Tuning a minibinder against an ArsR family regulator

The target is an ArsR family transcriptional regulator from a Burkholderiaceae bacterium, or possibly one domain of it. The site spans a helical surface bearing arginine, lysine and some nonpolar side chains, along with loops that include the start of the chain.

Target sequence: MKLQCKHIPTRPILEFIGSFNGEWCFTFHNHERSVFNVIGDIPWNLALAKMRSLIRRGLVSGCGCGCRGDFVLTEKGKAYLNEAQ

Starting binder, 92 residues: SYLELVDKILDKLVEITEENSGDFAEAKKKQEELLSNGIVELFAEAGSEKGSSEDIDKFKEIIKESLSEAKTINELEDAAEDALWAFIELIQ

Predicted starting complex, target first:
Amino acid sequence: MKLQCKHIPTRPILEFIGSFNGEWCFTFHNHERSVFNVIGDIPWNLALAKMRSLIRRGLVSGCGCGCRGDFVLTEKGKAYLNEAQ
Amino acid sequence: SYLELVDKILDKLVEITEENSGDFAEAKKKQEELLSNGIVELFAEAGSEKGSSEDIDKFKEIIKESLSEAKTINELEDAAEDALWAFIELIQ
């Protein structure tokens, strides 16, 4: 397999979660607020690892266990989105 | 499994930026070292049939270049994670 630079970008995920104005986002499929609507076709466990990283960085509040998530942006996550980049 | 190692690498990336928040250059250097060592361990966990030594050397250069361009803590953490995700995608 040739090397391809595909990654799970942080900003699109935070924008998605923030777009629901404080409503919880989820890890389970078949829901309009599932983070998998923005993460794309990567292995499930890698997507969860990304969410756990965002939680550890303090950008997202929620659970990285894979059941529900219940993701919302933290104040630090909102500040991330306000950075000019 | 390599996924457990991925989580440990991600944990340490954040620890480095927290411990070195007042020394951006030191944080960057430590993250580069962590990622460079981490990809070697990830190859070992994924098995010897994944990636060539040429791919390893190429990823080490990508890590160095990606992190060198970061100017904020958020950019540094993003760049380190992006390098890790790109490498993991290769071994899938």

Every structure and outcome here is computed, with each effect judged from a predicted interface and nothing measured in a lab.

What does D82A do? The binder's Asp82, on helix 4, only grazes the target's His7 and Ile8.

Result: The replacement is predicted to be tolerated, with no real gain, so the starting design stays. Ala82 makes no lasting contact, and the acid seems dispensable here.

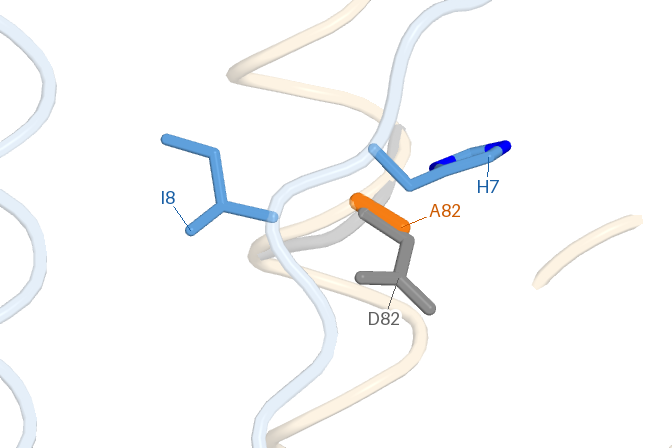
D82A, with the old side chain in gray, the new one in orange and the target's His7 and Ile8 in blue. Each close-up shows one of several predicted models, with close polar atoms joined by dashes; the text counts only contacts that most of the models share.

How does K58W fare? Lys58, on binder helix 3, rests against the target's Leu3.

Result: The candidate underperforms in silico and is dropped. Trp58 finds no stable partner, perhaps because its rigid ring cannot follow the target's loop as a flexible lysine can.

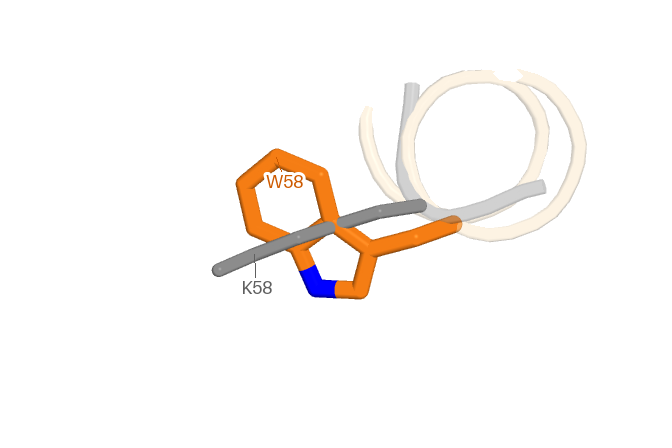
K58W, with the old binder laid onto the new pose.

What about Q92L, at the binder's tail? Gln92 brushes the target's Pro43 and Leu46.

Result: Predicted affinity rises, making this the best design so far. Leu92 itself only skims the target's Leu46, while the binder's Glu18 gains a salt bridge to the target's Arg56. A nonpolar tail may suit this patch, though its direct contact explains little.

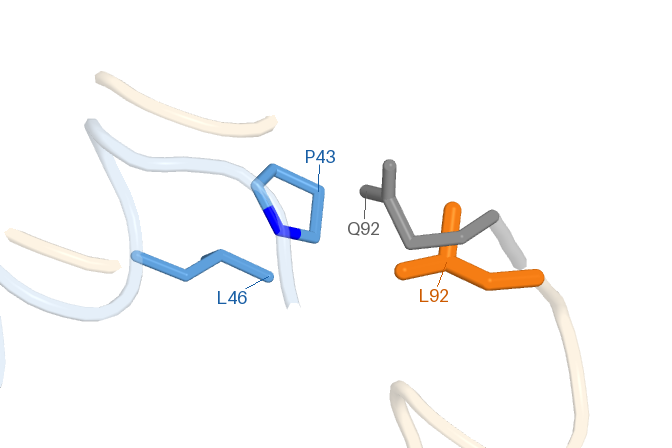
Q92L beside the target's Pro43 and Leu46.

What happens with V14A/E69D/E81R? On binder helix 1, Val14 lies against the target's Arg56 and Arg57. Glu69, on helix 3, hydrogen-bonds to the target's Met1 backbone. Glu81, on helix 4, forms salt bridges with the target's Lys50 and Arg57 and a hydrogen bond with its Ser53.

Result: The modelled interaction gets much weaker, and the candidate is discarded. The binder cannot be placed reliably, so its new contacts are unknown. An arginine facing positive charges is a likely culprit, but the replacements are not tested separately.

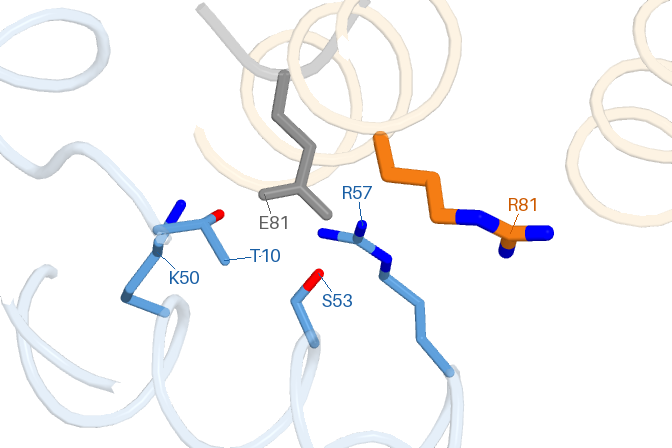
E81R with the target's Thr10, Lys50, Ser53 and Arg57.

What follows from D78N? Asp78, on binder helix 4, forms a salt bridge with the target's Arg57 and both touches and hydrogen-bonds to its Tyr80.

Result: This is predicted to be very damaging and is not kept. Asn78 hydrogen-bonds to the target's Thr10 and Tyr80, but the salt bridge is gone, and the binder's Asn74 loses contacts too. Since the amide is about the size of the acid, charge is probably what matters.

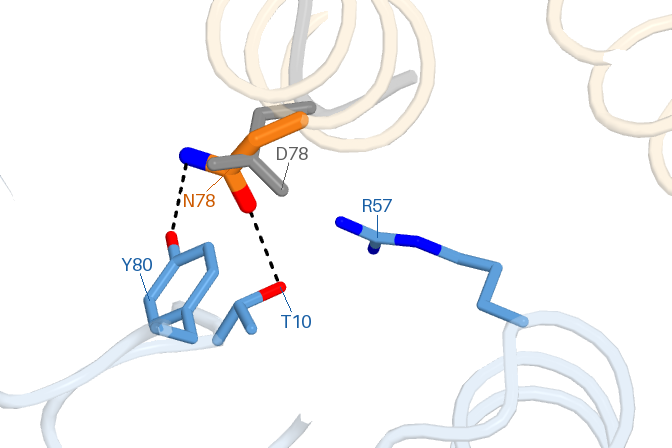
D78N among the target's Thr10, Arg57 and Tyr80.

How does the interface respond to L10D? Leu10, on binder helix 1, sits against the target's Ala49 and Ser53.

Result: Predicted affinity falls sharply, so leucine stays. Asp10 makes a hydrogen bond to the target's Ser53 and a salt bridge to its Arg56, but leaves its Ala49. These bonds apparently cannot repay the lost nonpolar packing and the cost of stripping water from a charge.

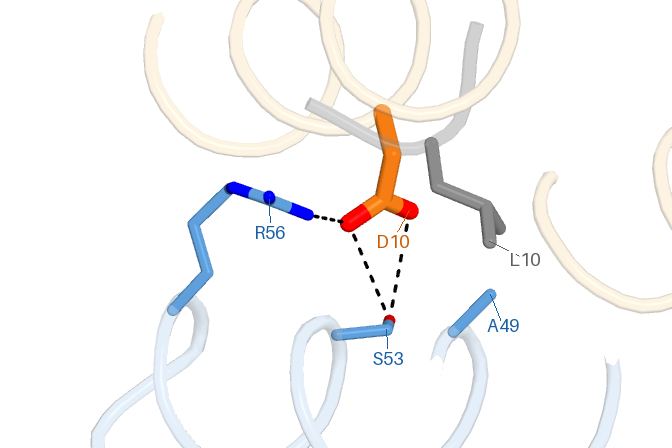
L10D with the target's Ala49, Ser53 and Arg56.

What does L3N change? The binder's Leu3, early in helix 1, leans on the target's Asn45 and Leu46.

Result: The replacement is expected to hurt and is set aside. Asn3 hardly reaches either residue, suggesting that a polar amide covers this spot less well than leucine.

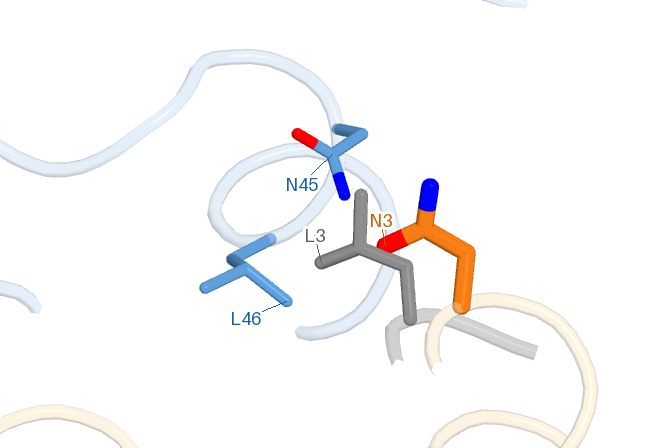
L3N next to the target's Asn45 and Leu46.

How does E15R/N74V/E89T compare? Glu15, on binder helix 1, grazes the target's Arg56. On helix 4, Asn74 touches the target's Tyr80 and Glu83, hydrogen-bonding to the latter, and Glu89 skims the target's Cys5 and His7.

Result: The modelled interaction gets weaker, and none of these is carried forward. Arg15 puts a positive charge near the target's Arg56, Val74 keeps only the target's Tyr80, and Thr89 just brushes the target's Ile42. Repulsion and the missing hydrogen bond could both contribute.

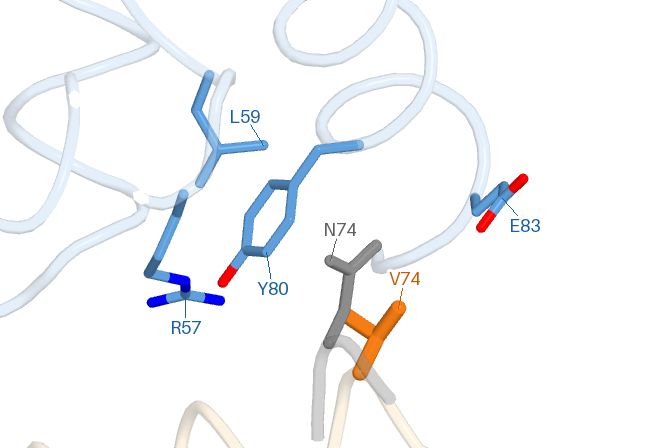
N74V with the target's Arg57, Leu59, Tyr80 and Glu83.

What about A86V? Ala86, on binder helix 4, makes light contact with the target's Leu3 and Cys5.

Result: The candidate underperforms in silico, so alanine remains. Val86 merely grazes the target's Lys6. Valine is less comfortable in helices and may pay that price without gaining useful packing.

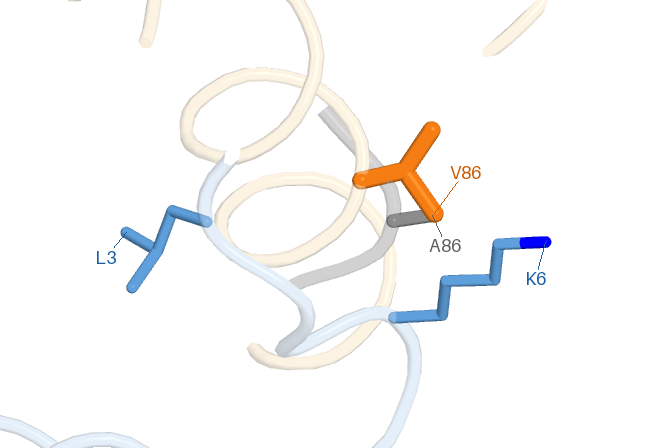
A86V near the target's Leu3 and Lys6.

What comes of L3M/W85V/E89L? The binder's Leu3 meets the target's Asn45 and Leu46. On helix 4, Trp85 covers the target's Cys5, Ile8, Leu46 and Lys50, while Glu89 skims the target's Cys5 and His7.

Result: Predicted affinity rises greatly, and this candidate, which retains Q92L, becomes the best design so far. Met3 touches the target's Asn45, Val85 holds the target's Ile8 and Leu46, and Leu89 settles against the target's His7, Pro43 and Leu46. The binder's Glu65 and Glu69 also gain contacts at the start of the target chain. Spreading nonpolar contact along helix 4 plausibly helps, but no single replacement can take the credit.

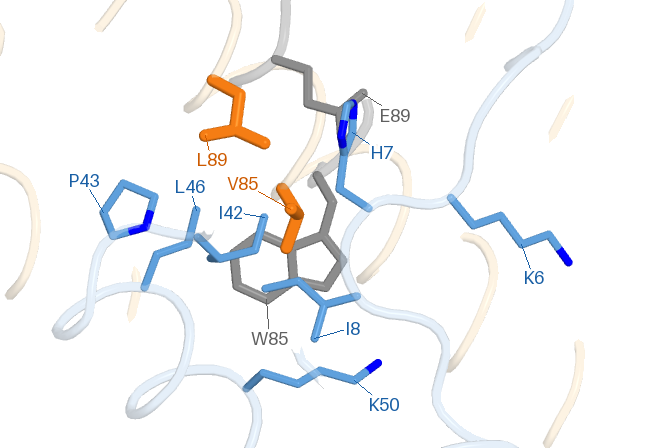
W85V/E89L with the target's His7, Ile8, Pro43, Leu46 and neighbouring residues.

What does D11S/A25E/V85F do? Asp11, on binder helix 1, forms a salt bridge with the target's Arg56. Ala25, on helix 2, has no regular target partner, and Val85 touches the target's Ile8 and Leu46.

Result: Predicted affinity holds about level, and the candidate is not adopted. Ser11 still touches the target's Arg56 without the salt bridge, Glu25 stays unengaged, and Phe85 adds the target's Ala49 and Lys50. Gains and losses may cancel, or each may be small.

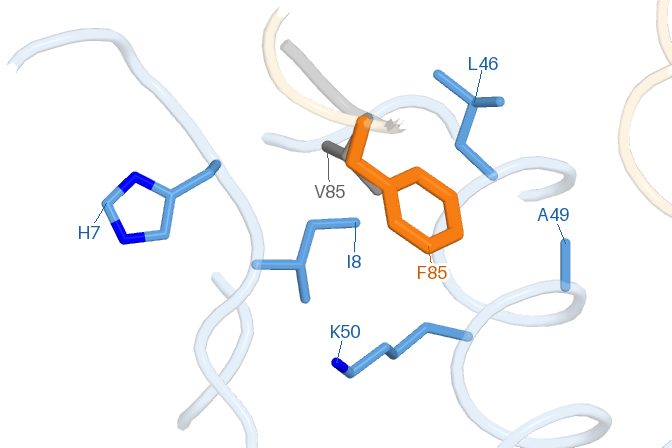
V85F with the target's His7, Ile8, Leu46, Ala49 and Lys50.

How does D7E fare? Asp7, on binder helix 1, pairs with the target's Arg52 in a salt bridge.

Result: The replacement is expected to hurt and is dropped. Glu7 keeps the bridge, while the binder's Glu65 loses its hold on the target's Met1 and Lys2. The longer acid may nudge the binder's seating, though the local contact does not explain the decline.

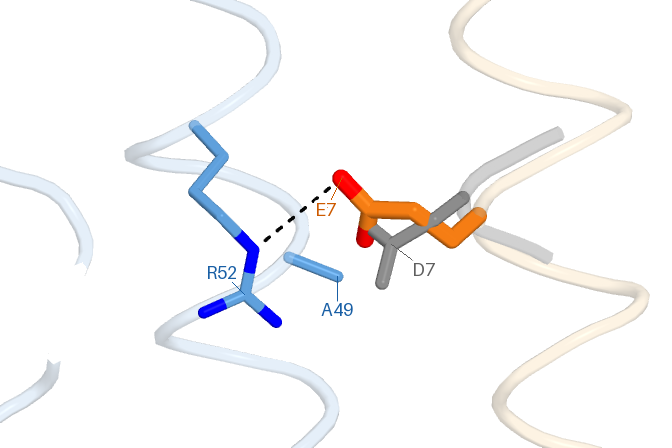
D7E beside the target's Ala49 and Arg52.

What happens with E75Q? Glu75, on binder helix 4, has no consistent contact with the target.

Result: It is predicted to be tolerated, leaving the best design so far unchanged. Gln75 only brushes the target's Glu83, Ala84 and Gln85, so charge at this edge seems to matter little.

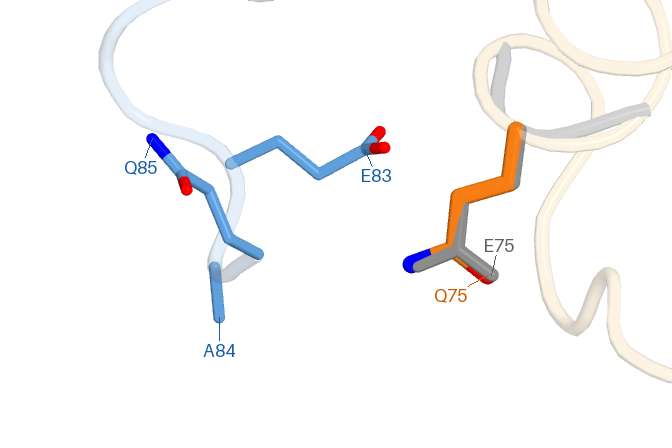
E75Q near the target's Glu83, Ala84 and Gln85.

And K30A? Lys30, on binder helix 2, also lacks a steady target partner.

Result: The modelled interaction gets weaker, so lysine stays. Ala30 does not engage the target either, and the binder's Glu65 again loses contacts. Nothing at the replaced position accounts for this, so the effect may be indirect.

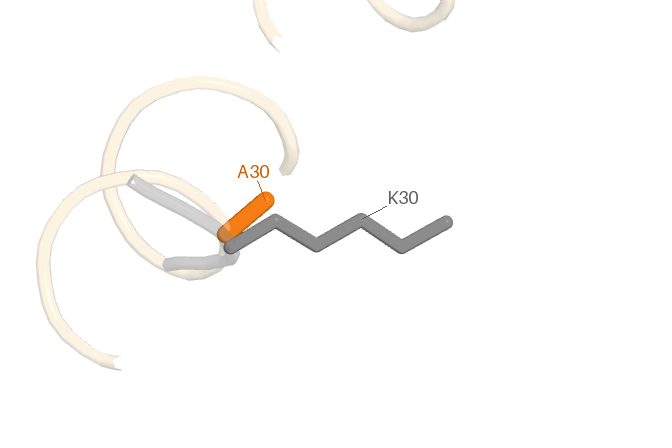
A close-up of K30A on the binder.

What does D82L bring? In the best design so far, the binder's Asp82 rests on the target's Lys6.

Result: Predicted affinity falls steeply, and the candidate is rejected. The binder shifts, Leu82 barely reaches the target's Leu3, and the binder's Met3, Leu10 and Val14 all lose packing contacts. Alanine is tolerated here in the starting design, so leucine's bulk is a likelier cause than the lost charge, although the surrounding sequence now differs.

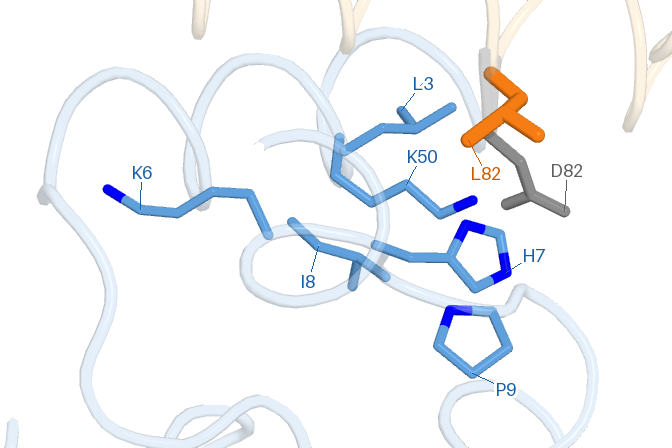
D82L with the target's Leu3, Lys6, His7, Ile8, Pro9 and Lys50.

How does I88L compare? Ile88, on binder helix 4, lies against the target's Leu46.

Result: The candidate underperforms in silico, and isoleucine is kept. Leu88 still meets the target's Leu46, but contacts elsewhere with the target's Lys2 and Lys6 are lost. Side-chain branching may affect how the helix sits.

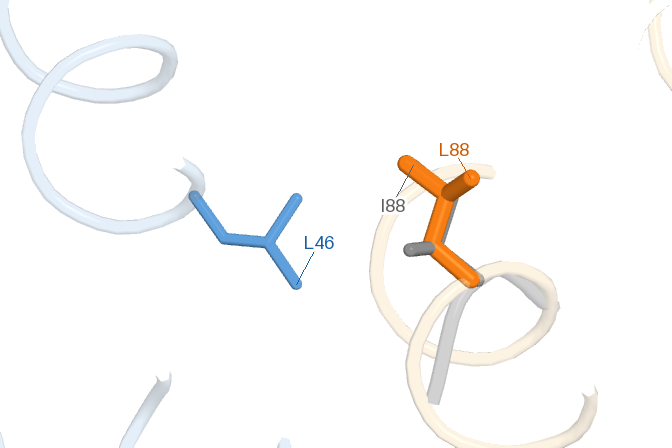
I88L against the target's Leu46.

The best design overall carries L3M/W85V/E89L/Q92L. It far outperforms the starting design in silico, and its interface is predicted with confidence.

Final sequence: SYMELVDKILDKLVEITEENSGDFAEAKKKQEELLSNGIVELFAEAGSEKGSSEDIDKFKEIIKESLSEAKTINELEDAAEDALVAFILLIL

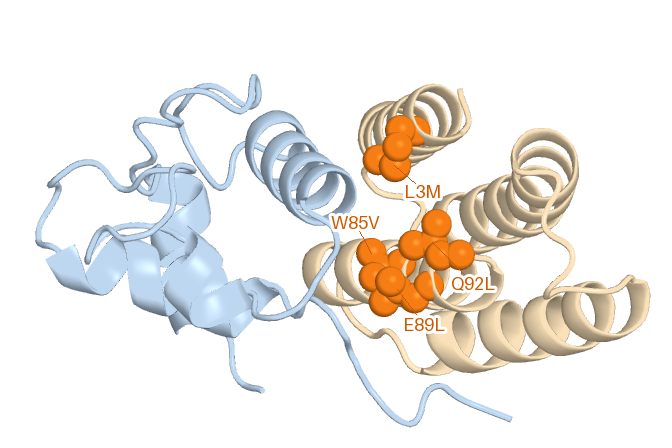
The final complex, with the target in pale blue, the binder in pale orange and side chains that differ from the start as orange spheres.

The predictions favor a binder that meets this target's positive charges with well-placed acids. The binder's Glu77, Asp78 and Glu81 gather around the target's Arg57, with Glu81 also reaching the target's Lys50. The evidence for charge is clearest at Asp78. The binder's Asp7 and Asp11 pair with the target's Arg52 and Arg56, and the shorter acid is preferred at position 7. At the edges, the binder's Asn74 bonds to the target's Glu83, while the binder's Glu65 and Glu69 hold the target's first residues.

They also favor nonpolar side chains at binder positions 3, 85, 88, 89 and 92, around the target's Ile8, Pro43, Asn45 and Leu46, with isoleucine preferred to leucine at 88. The binder's Leu10 and Val14 extend that packing along helix 1.

On the binder, the predictions argue against neutralizing Asp78, putting an acid at 10 or an amide at 3, trimming Lys30 to alanine, and adding nonpolar bulk at 58, 82 or 86. Positive charges facing the target's arginines also look unfavorable, though that evidence comes only from combined replacements.